Nanobody variants against the lipoprotein LptE from Thioalkalivibrio

The surface covered by this binder is mostly helical, with one exposed stretch of strand at its edge. It is a mixed patch: greasy side chains, one of them a prominent phenylalanine, sit among glutamines, arginines and an aspartate that takes hydrogen bonds from the binder. It belongs to LptE, an LPS assembly lipoprotein from Thioalkalivibrio, and the chain used here may be only one domain of it. The binder is a nanobody of 120 residues. Every structure and every verdict below came from a model's prediction; nothing was measured in the laboratory.

Target, LptE: MPPQMERTWLTGMNANHGFARELSGLLRAGGVTLVDSREASTAEFRVQRLTTGRRVLSVGGDARVSEYELYMVLEYEVRGRGSEWALEPVTLNITREYVHDPLLVLSQGEQEQALREAMERDLAQLVMFRLQAAR

Starting nanobody: QVQLQESGGGLVQAGGSLRLSCAASGSTFSILAMGWYRQAPGKEREFVAGIASLGSTSYADSVKGRFTISRDNDTVYLQMNSLKPEDTAVYYCAADTGYESPSSGNFDYWGQGTQVTVSS

Co-folded model of the target and the binder:
């Protein structure tokens, strides 16, 4: 972890968002102290964009949706407080496809929620790969 | 305890290809998050590619479109195509157990590295 991130202020996202919780857990495990103000921080991790969505990929022979793509786009930057230290802005885009039988409506919401949670965890891990390289 | 062993490095002409492998042994748990890093002489270590524990991937901009990370069980591969002299470095494999790592870094396990040399 960059030494400048010793006390990190996370901004630009809802603290209760699944990605925010996953990233917070990984940062703490990496030895980062999370703070709740700029004044207490040595660096700011700022989320510029966090977009989650779904799009139709194909429809079945009966004209019902059969494939979806879930996607997440994250744009973030990291800057030191009171210094010129900063990491280059990063854009991460992850996607996952899934097949769903629309006649099984009850399972669609559960399947999609589980996939979103997996993607949030993966996205946080991909951020950590980049932060650990910045040492 | 996990042990990582890289292989597949070597000397190659510019425009050539290499495939690096990283075998993880000693794991009795779920598939790890794994990544490739590189360090050239006199430079800082930089991220190359990562594969998260549930399969999502990410690449450094300098290698995007040329390198592909993939996984087969406990072995992670880095396919390196269209190699450039700037890709010359020692390549390291790293693995992380996520929240199960108690150390001050998430990548608790590192390989010894494999040299990649791209001649012009």
């Amino acid at each position: 972890m960059p030494p400048q991130m010793e006390r990190t202020w996370l901004t630009g996202m809802n603290a209760n968002h699944g990605f925010a919780r996953e990233l917070s857990g990984l940062l703490r495990a990496g030895g980062v102290t999370l703070v709740d103000s700029r004044e207490a921080s040595t660096a700011e991790f700022r989320v510029q964009r966090l977009t989650t969505g779904r799009r139709v990929l194909s429809v079945g022979g009966d004209a019902r949706v059969s494939e979806y793509e879930l996607y997440m786009v994250l744009e973030y930057e990291v800057r030191g407080r009171g210094s010129e230290w900063a990491l280059e802005p990063v854009t991460l885009n992850i996607t996952r496809e899934y097949v769903h039988d629309p006649l099984l409506v009850l399972s669609q919401g559960e399947q999609e929620q589980a996939l979103r949670e997996a993607m949030e965890r993966d996205l946080a891990q991909l951020v950590m790969f980049r932060l650990q390289a910045a040492r | 305890q996990v042990q990582l062993q890289e292989s597949g490095g070597g000397l190659v002409q510019a425009g050539g290809s290499l495939r690096l492998s990283c075998a993880a042994s000693g794991s009795t748990f779920s598939i790890l998050a794994m990544g490739w890093y590189r360090q050239a002489p006199g430079k800082e270590r930089e991220f190359v590619a990562g594969i998260a524990s549930l399969g999502s991937t990410s690449y450094a901009d300098s290698v995007k479109g040329r390198f592909t990370i993939s996984r087969d069980n406990d072995t992670v591969y880095l396919q390196m195509n269209s190699l450039k002299p700037e890709d010359t470095a020692v390549y390291y494999c790293a693995a992380d157990t996520g929240y199960e790592s108690p150390s001050s870094g998430n990548f608790d396990y590192w390989g010894q590295g494999t040299q990649v040399t791209v001649s012009s």

Residues are numbered straight along each chain as shown, not by an antibody scheme. In the starting design, CDR2 of the binder lay along the target's Asp122, Gln125 and Leu126. Binder Ala52 packed against all three, Ser53 hydrogen-bonded to Gln125, and Leu54 rested on Ala118 and Asp122. Binder Ala33, Phe47 and Phe107 gathered around the target's Phe129, while Tyr99 and Asn106 in CDR3 reached Leu26. Each variant below was compared with the best design so far, called the reference, which at the outset was this starting nanobody.

The first swap was Ala52His, in CDR2. It was inferior to the reference by the score. Alanine had sat snugly against target residues Asp122, Gln125 and Leu126, and the model could not place the histidine there with any certainty. The likely reason is size, since histidine is much bulkier than alanine. The reference was unchanged.

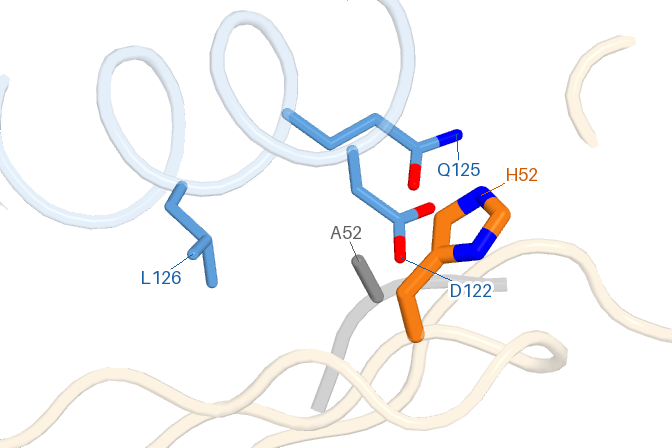
Close-up of Ala52His laid onto the earlier design's pose, with the old side chain gray, the new one orange and target residues Asp122, Gln125 and Leu126 blue. In every panel, a dashed line is a polar contact in that particular model; the text goes by what most predictions agree on, which may be fewer bonds.

Leu54Asp changed another CDR2 residue. Predicted affinity fell. Leu54 had packed on the target's Ala118 and Asp122, while its backbone hydrogen-bonded to Arg96 and Asp122. The contacts of the aspartate could not be predicted reliably. A plausible cause is charge: the swap gave up a greasy side chain and put a negative one close to the target's own Asp122. Leucine stayed in the reference.

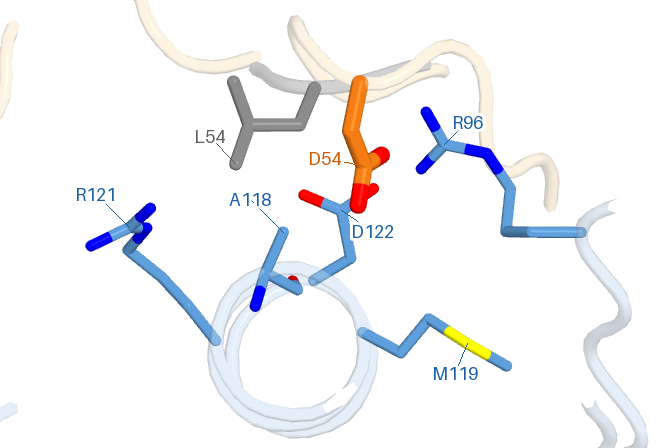
Close-up of Leu54Asp laid onto the earlier design's pose, with target residues Arg96, Ala118, Met119, Arg121 and Asp122.

In CDR3, Asn106Arg exchanged a mid-sized polar side chain for a long, positively charged one. By the score it was level with the reference. The asparagine side chain had hydrogen-bonded to the backbone of target Leu26; the arginine lost that bond but packed on Gly30 and Gln132 instead. One set of contacts probably made up for the other. With no gain to keep, the reference still carried asparagine.

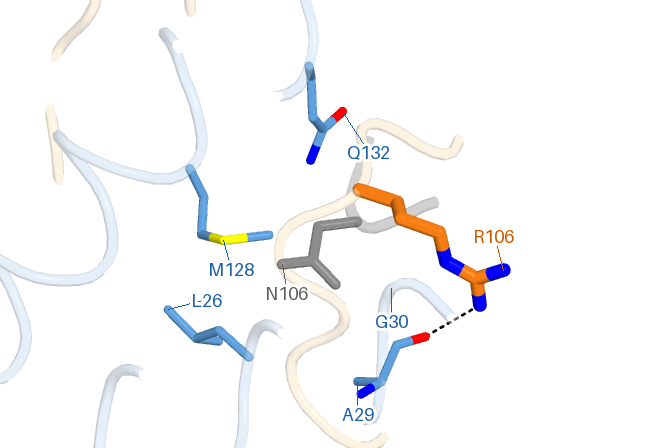
Close-up of Asn106Arg with target residues Leu26, Ala29, Gly30, Met128 and Gln132.

Ser56Ile replaced a small polar residue in CDR2 with a branched, greasy one. This variant was inferior to the reference. Ser56 had packed on the target's Ile94 and Asp122 and hydrogen-bonded to Asp122 through both backbone and side chain. Isoleucine cannot make the side-chain bond, but its own placement was too uncertain to show whether that was the cause. Serine was retained.

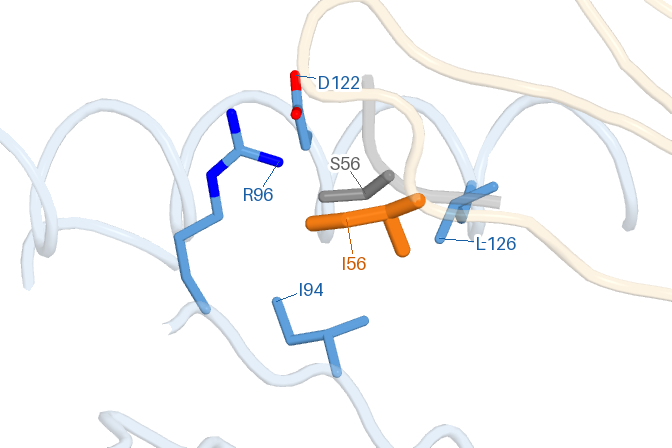
Close-up of Ser56Ile with target residues Ile94, Arg96, Asp122 and Leu126.

Two swaps were then made together: Ser56Phe in CDR2 and Asp96Leu in CDR3. Predicted affinity rose sharply, and the pair became the new reference. Phe56 spread over Ile94, Thr95, Arg96, Met119 and Asp122 of the target, and its backbone kept the hydrogen bond to Asp122. Asp96 had made no lasting contact, whereas Leu96 packed on Met128 and Gln132. Elsewhere, binder Leu32 gained contact with Gln125, and Tyr37 and Ala94 gained contact with Phe129, although Phe107 lost its own packing there. The larger greasy area probably helped, but this variant cannot show how much each swap contributed.

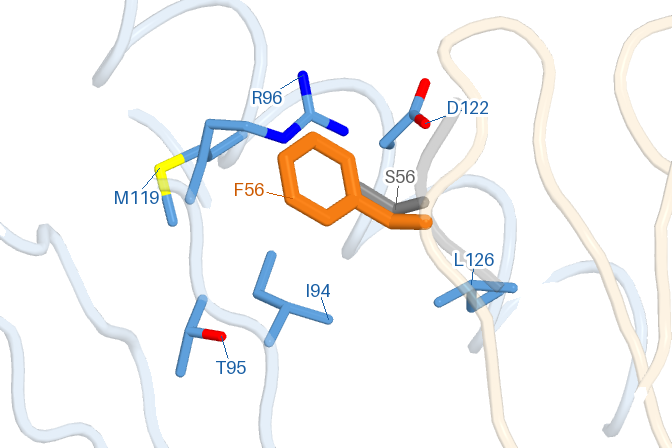
Close-up of Ser56Phe with target residues Ile94, Thr95, Arg96, Met119, Asp122 and Leu126.

Ser53Asp, tried on that new reference, put a negative charge into CDR2. It was far inferior by the score. Ser53 had hydrogen-bonded to the target's Gln125 through both its backbone and its side chain, and no dependable contact was predicted for the aspartate. Repulsion from the nearby Asp122 of the target is a reasonable suspicion. The reference kept its serine.

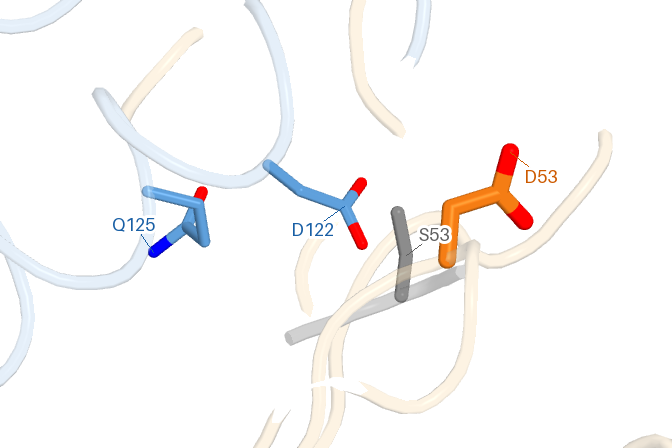
Close-up of Ser53Asp with target residues Asp122 and Gln125.

Gly35Val altered a residue at the end of CDR1 that made only slight contact with the target's Phe129. Predicted affinity dropped a long way. So little contact was at stake that its loss can hardly be the explanation. More likely, the spot has no room for a side chain larger than glycine's, though the valine's uncertain placement leaves this unproven. Glycine remained.

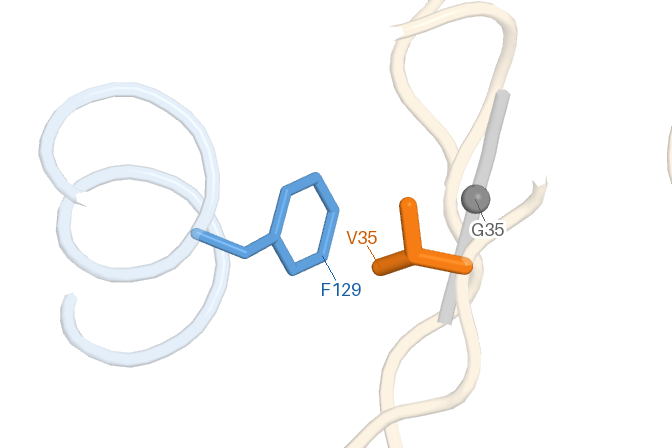
Close-up of Gly35Val with target residue Phe129.

Ala52Asn and Leu54Met were combined in one CDR2 variant. Together they were far inferior to the reference. Ala52 had packed on Asp122, Gln125 and Leu126 of the target, and Leu54 on Ala118 and Asp122, with a backbone hydrogen bond to Asp122 as well. Neither replacement was placed with confidence. Asparagine is larger than alanine, as histidine was, so crowding at 52 may have contributed, but the pair does not reveal which swap did the harm. Neither was carried forward.

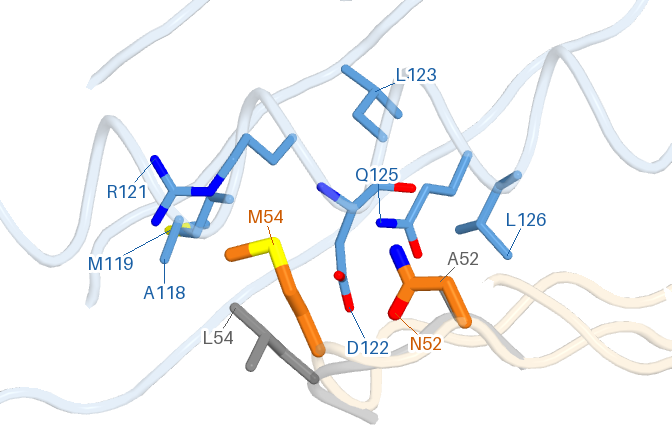
Close-up of Leu54Met and Ala52Asn laid onto the earlier design's pose, with target residues Ala118, Met119, Arg121, Asp122, Leu123, Gln125 and Leu126.

Asp108Met, late in CDR3, replaced a charged side chain with a long greasy one. The variant was superior to the reference by the score and took its place, joining Phe56 and Leu96. Asp108 had packed only on the target's Gln132; Met108 packed on Phe129 as well. Neighboring Phe107 lost its contact with Gln132, evidently a tolerable cost. Methionine probably suits the aromatic Phe129 better than a charged aspartate does.

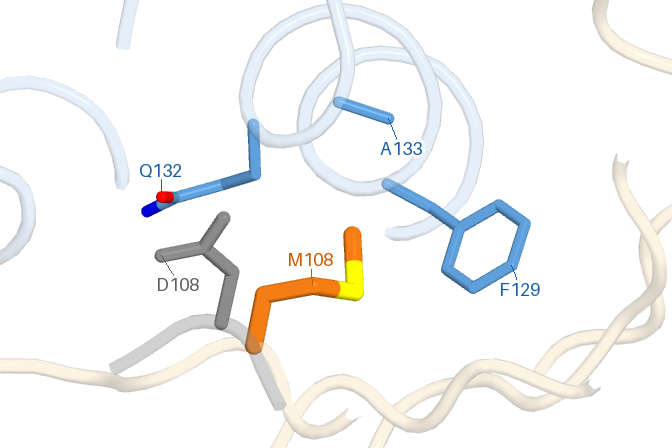
Close-up of Asp108Met with target residues Phe129, Gln132 and Ala133.

Leu96Gly stripped the side chain from a CDR3 position that had been packing on the target's Met128, Phe129 and Gln132. Predicted affinity stayed about where it was. Only faint contact with Gln125 and Phe129 remained at 96. Other changes ran both ways: Ala33 gained packing on Gln125, Leu54 on Met119, and Tyr59 a backbone hydrogen bond to Arg130, while Arg45 lost its bond to the backbone of Ala133 and Ser53 both of its bonds to Gln125. The leucine's contacts seem to have counted for little on their own. It stayed in the reference all the same.

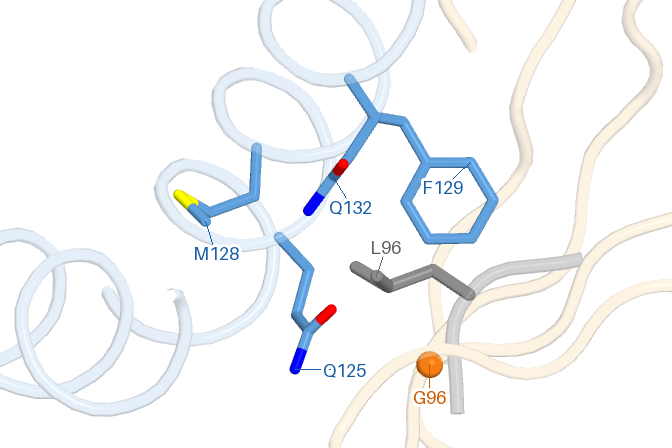
Close-up of Leu96Gly with target residues Gln125, Met128, Phe129 and Gln132.

Gly35Val returned, this time alongside Tyr59Arg. The double variant was far inferior to the reference. Gly35 again made only slight contact with the target's Phe129, Tyr59 had no stable contact to lose, and neither new side chain was placed reliably. Valine at 35 had already scored far lower by itself in an earlier background, so it may account for the fall here. What arginine does at 59 cannot be read from this pair. Both swaps were dropped.

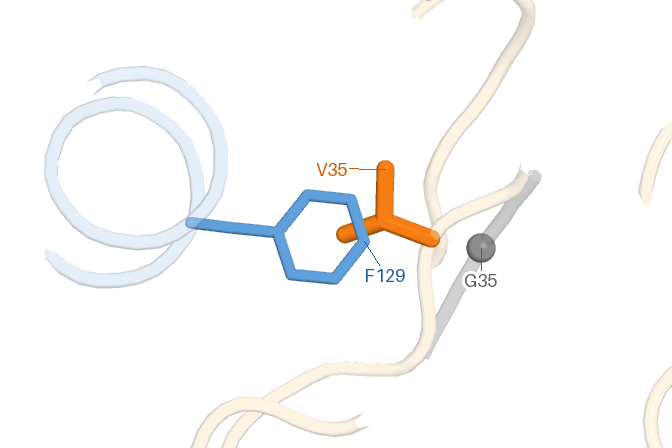
Close-up of Gly35Val laid onto the earlier design's pose, with target residue Phe129.

Ser58Tyr put a large aromatic side chain at the edge of CDR2. The score did not separate it from the reference. Ser58 had only grazed the target's Leu92, Leu126 and Arg130. Tyr58 packed on Thr91, Leu92 and Arg130, and its side chain hydrogen-bonded to the backbone of Thr91. Why these added contacts brought no predicted benefit is not clear from the model. Serine was kept.

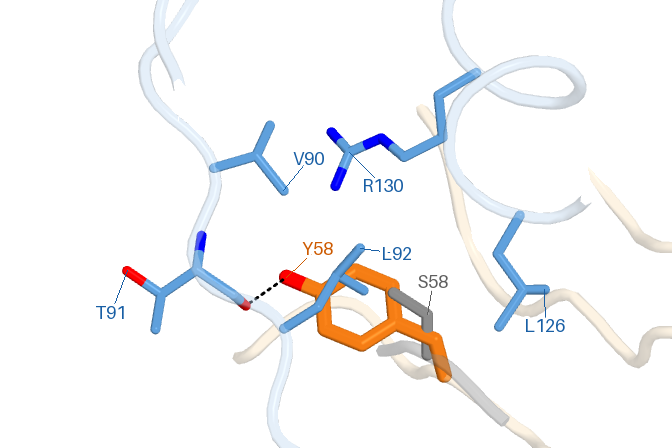
Close-up of Ser58Tyr with target residues Val90, Thr91, Leu92, Leu126 and Arg130.

Ala95Ile enlarged a small CDR3 residue that lightly touched the target's Phe129. Predicted affinity fell steeply. Greasiness cannot be the objection, because alanine is greasy too; the extra bulk is the likelier problem. The isoleucine's position was not predicted with confidence, so this remains a guess. Alanine stayed in place.

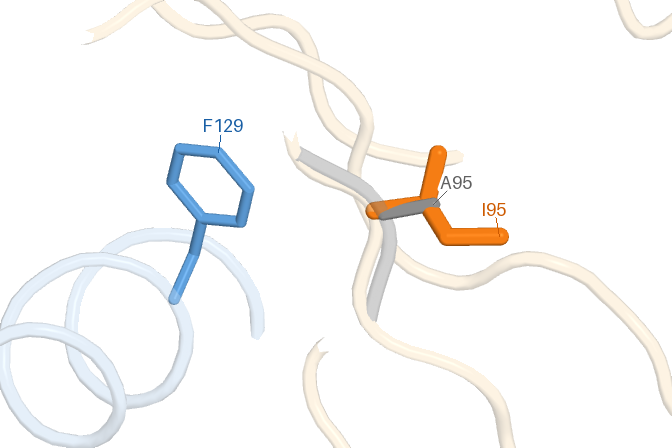
Close-up of Ala95Ile laid onto the earlier design's pose, with target residue Phe129.

Ala52Phe tested an aromatic ring where alanine packed on the target's Asp122 and Leu126. It was far inferior to the reference, and the ring could not be placed with confidence. Histidine had also lost ground here, as had asparagine in a pair. All three are larger than alanine, so a shortage of space is the simplest common reading. The reference was left as it was.

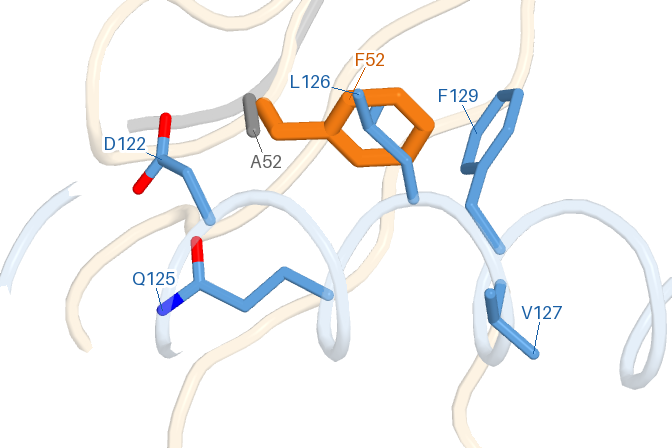
Close-up of Ala52Phe laid onto the earlier design's pose, with target residues Asp122, Gln125, Leu126, Val127 and Phe129.

Gly35Pro placed a ring at the CDR1 position that lies near the target's Phe129. By the score this variant, too, was far inferior. The model offered no trustworthy contacts for the proline. Like valine, proline is bulkier than glycine, which again suggests that the site is tight. Glycine was retained.

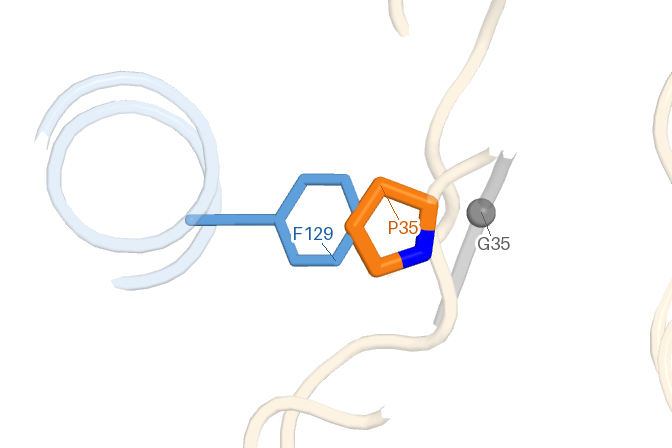
Close-up of Gly35Pro laid onto the earlier design's pose, with target residue Phe129.

Asn106Pro went back to the CDR3 position where arginine had made no difference. Predicted affinity rose, and proline entered the reference beside Phe56, Leu96 and Met108. The asparagine side chain had hydrogen-bonded to the backbone of target Leu26 and to Gln132, and its backbone had bonded to that of Ala29. Proline gave up those bonds, kept the packing on Ala29 and made a backbone hydrogen bond to Gln132, while Tyr99 gained packing on Leu26. A greasy residue may suit Ala29 well, but the contacts do not fully explain a gain that came with fewer hydrogen bonds.

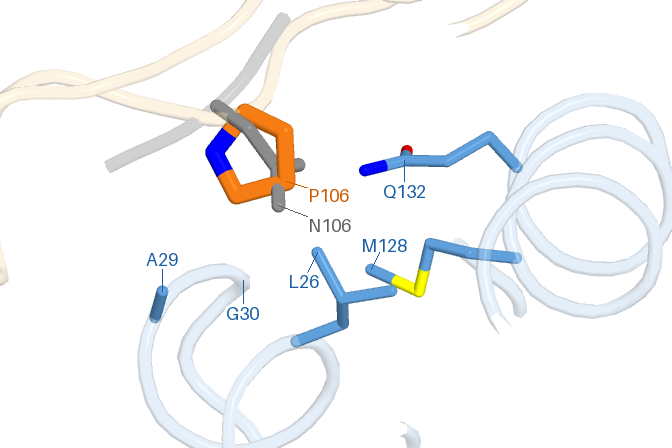
Close-up of Asn106Pro with target residues Leu26, Ala29, Gly30, Met128 and Gln132.

Leu96Ser shortened the CDR3 leucine to a small polar residue. It came out even with the reference. Leucine's packing on the target's Met128, Phe129 and Gln132 shrank to faint contact with Phe129 and Gln132. As with glycine, the prediction barely registered the loss, which suggests that this contact area carries little weight. Leucine remained in the reference.

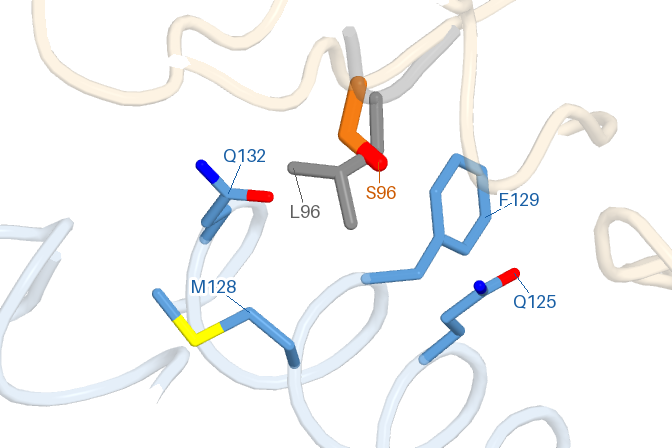
Close-up of Leu96Ser with target residues Gln125, Met128, Phe129 and Gln132.

Thr57Leu in CDR2 and Pro106Ser in CDR3 were tried as a pair. Predicted affinity was essentially unchanged. Leu57 made the same slight contact with the target's Asn93, Ile94 and Leu126 as threonine had. Ser106 lost the packing on Ala29 and the bond to Gln132, and Tyr99 lost its packing on Leu26, while Phe56 gained contact with Ala118. Gains and losses may have offset one another, but the pair does not separate the two swaps. Neither was adopted.

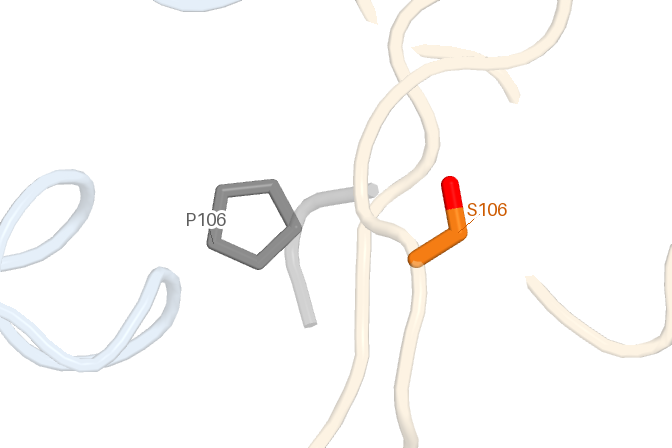
Close-up of Pro106Ser, with the old binder laid onto the new pose and no target residue close enough to be drawn.

The best design overall was therefore the reference carrying Ser56Phe, Asp96Leu, Asn106Pro and Asp108Met. It was far superior to the starting nanobody by the score, and its interface was predicted with confidence.

Best design: QVQLQESGGGLVQAGGSLRLSCAASGSTFSILAMGWYRQAPGKEREFVAGIASLGFTSYADSVKGRFTISRDNDTVYLQMNSLKPEDTAVYYCAALTGYESPSSGPFMYWGQGTQVTVSS

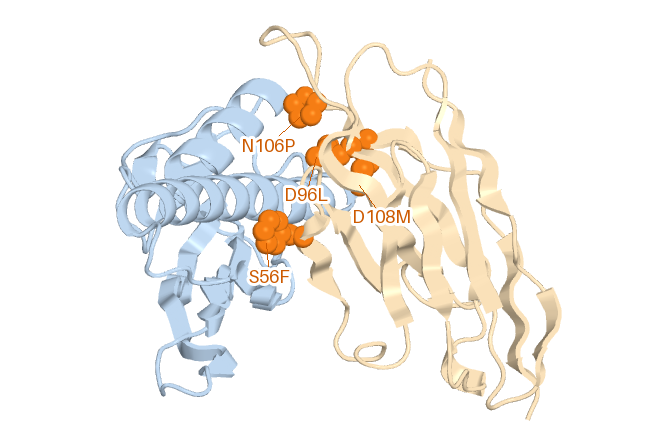
The whole final complex, with the target pale blue, the binder pale orange, and the side chains that differ from the start shown as orange spheres.

For this target, the predictions favor a binder that keeps its CDR2 close to Asp122 and Gln125. Position 52 should stay as small as alanine, since every larger residue tried there scored lower, one of them only as part of a pair. Position 53 favors serine, which can hydrogen-bond to Gln125, and position 54 favors leucine against Ala118 and Asp122. Aspartate did poorly at both, so new acids beside the target's Asp122 are best avoided. At 56, a broad aromatic phenylalanine over Ile94, Thr95, Arg96 and Met119 looks favorable, although it arrived together with Leu96 and was never tested alone. Isoleucine was no substitute in the starting design.

Around the target's Phe129, the predictions favor greasy contact from the side of the binder that can reach it. Methionine at 108 is the clearest case, because it was tested singly and replaced an acid. Positions 35 and 95 should remain glycine and alanine, as the bulkier residues tried there went with large predicted losses. Position 96 is forgiving: leucine, glycine and serine scored alike, and whether the original aspartate was harmful there remains untested. Near Ala29 and Gln132, proline at 106 was favored over asparagine, but serine in a pair matched it, so that preference is a modest one. Finally, added contact is no guarantee of a better score, as tyrosine at 58 showed.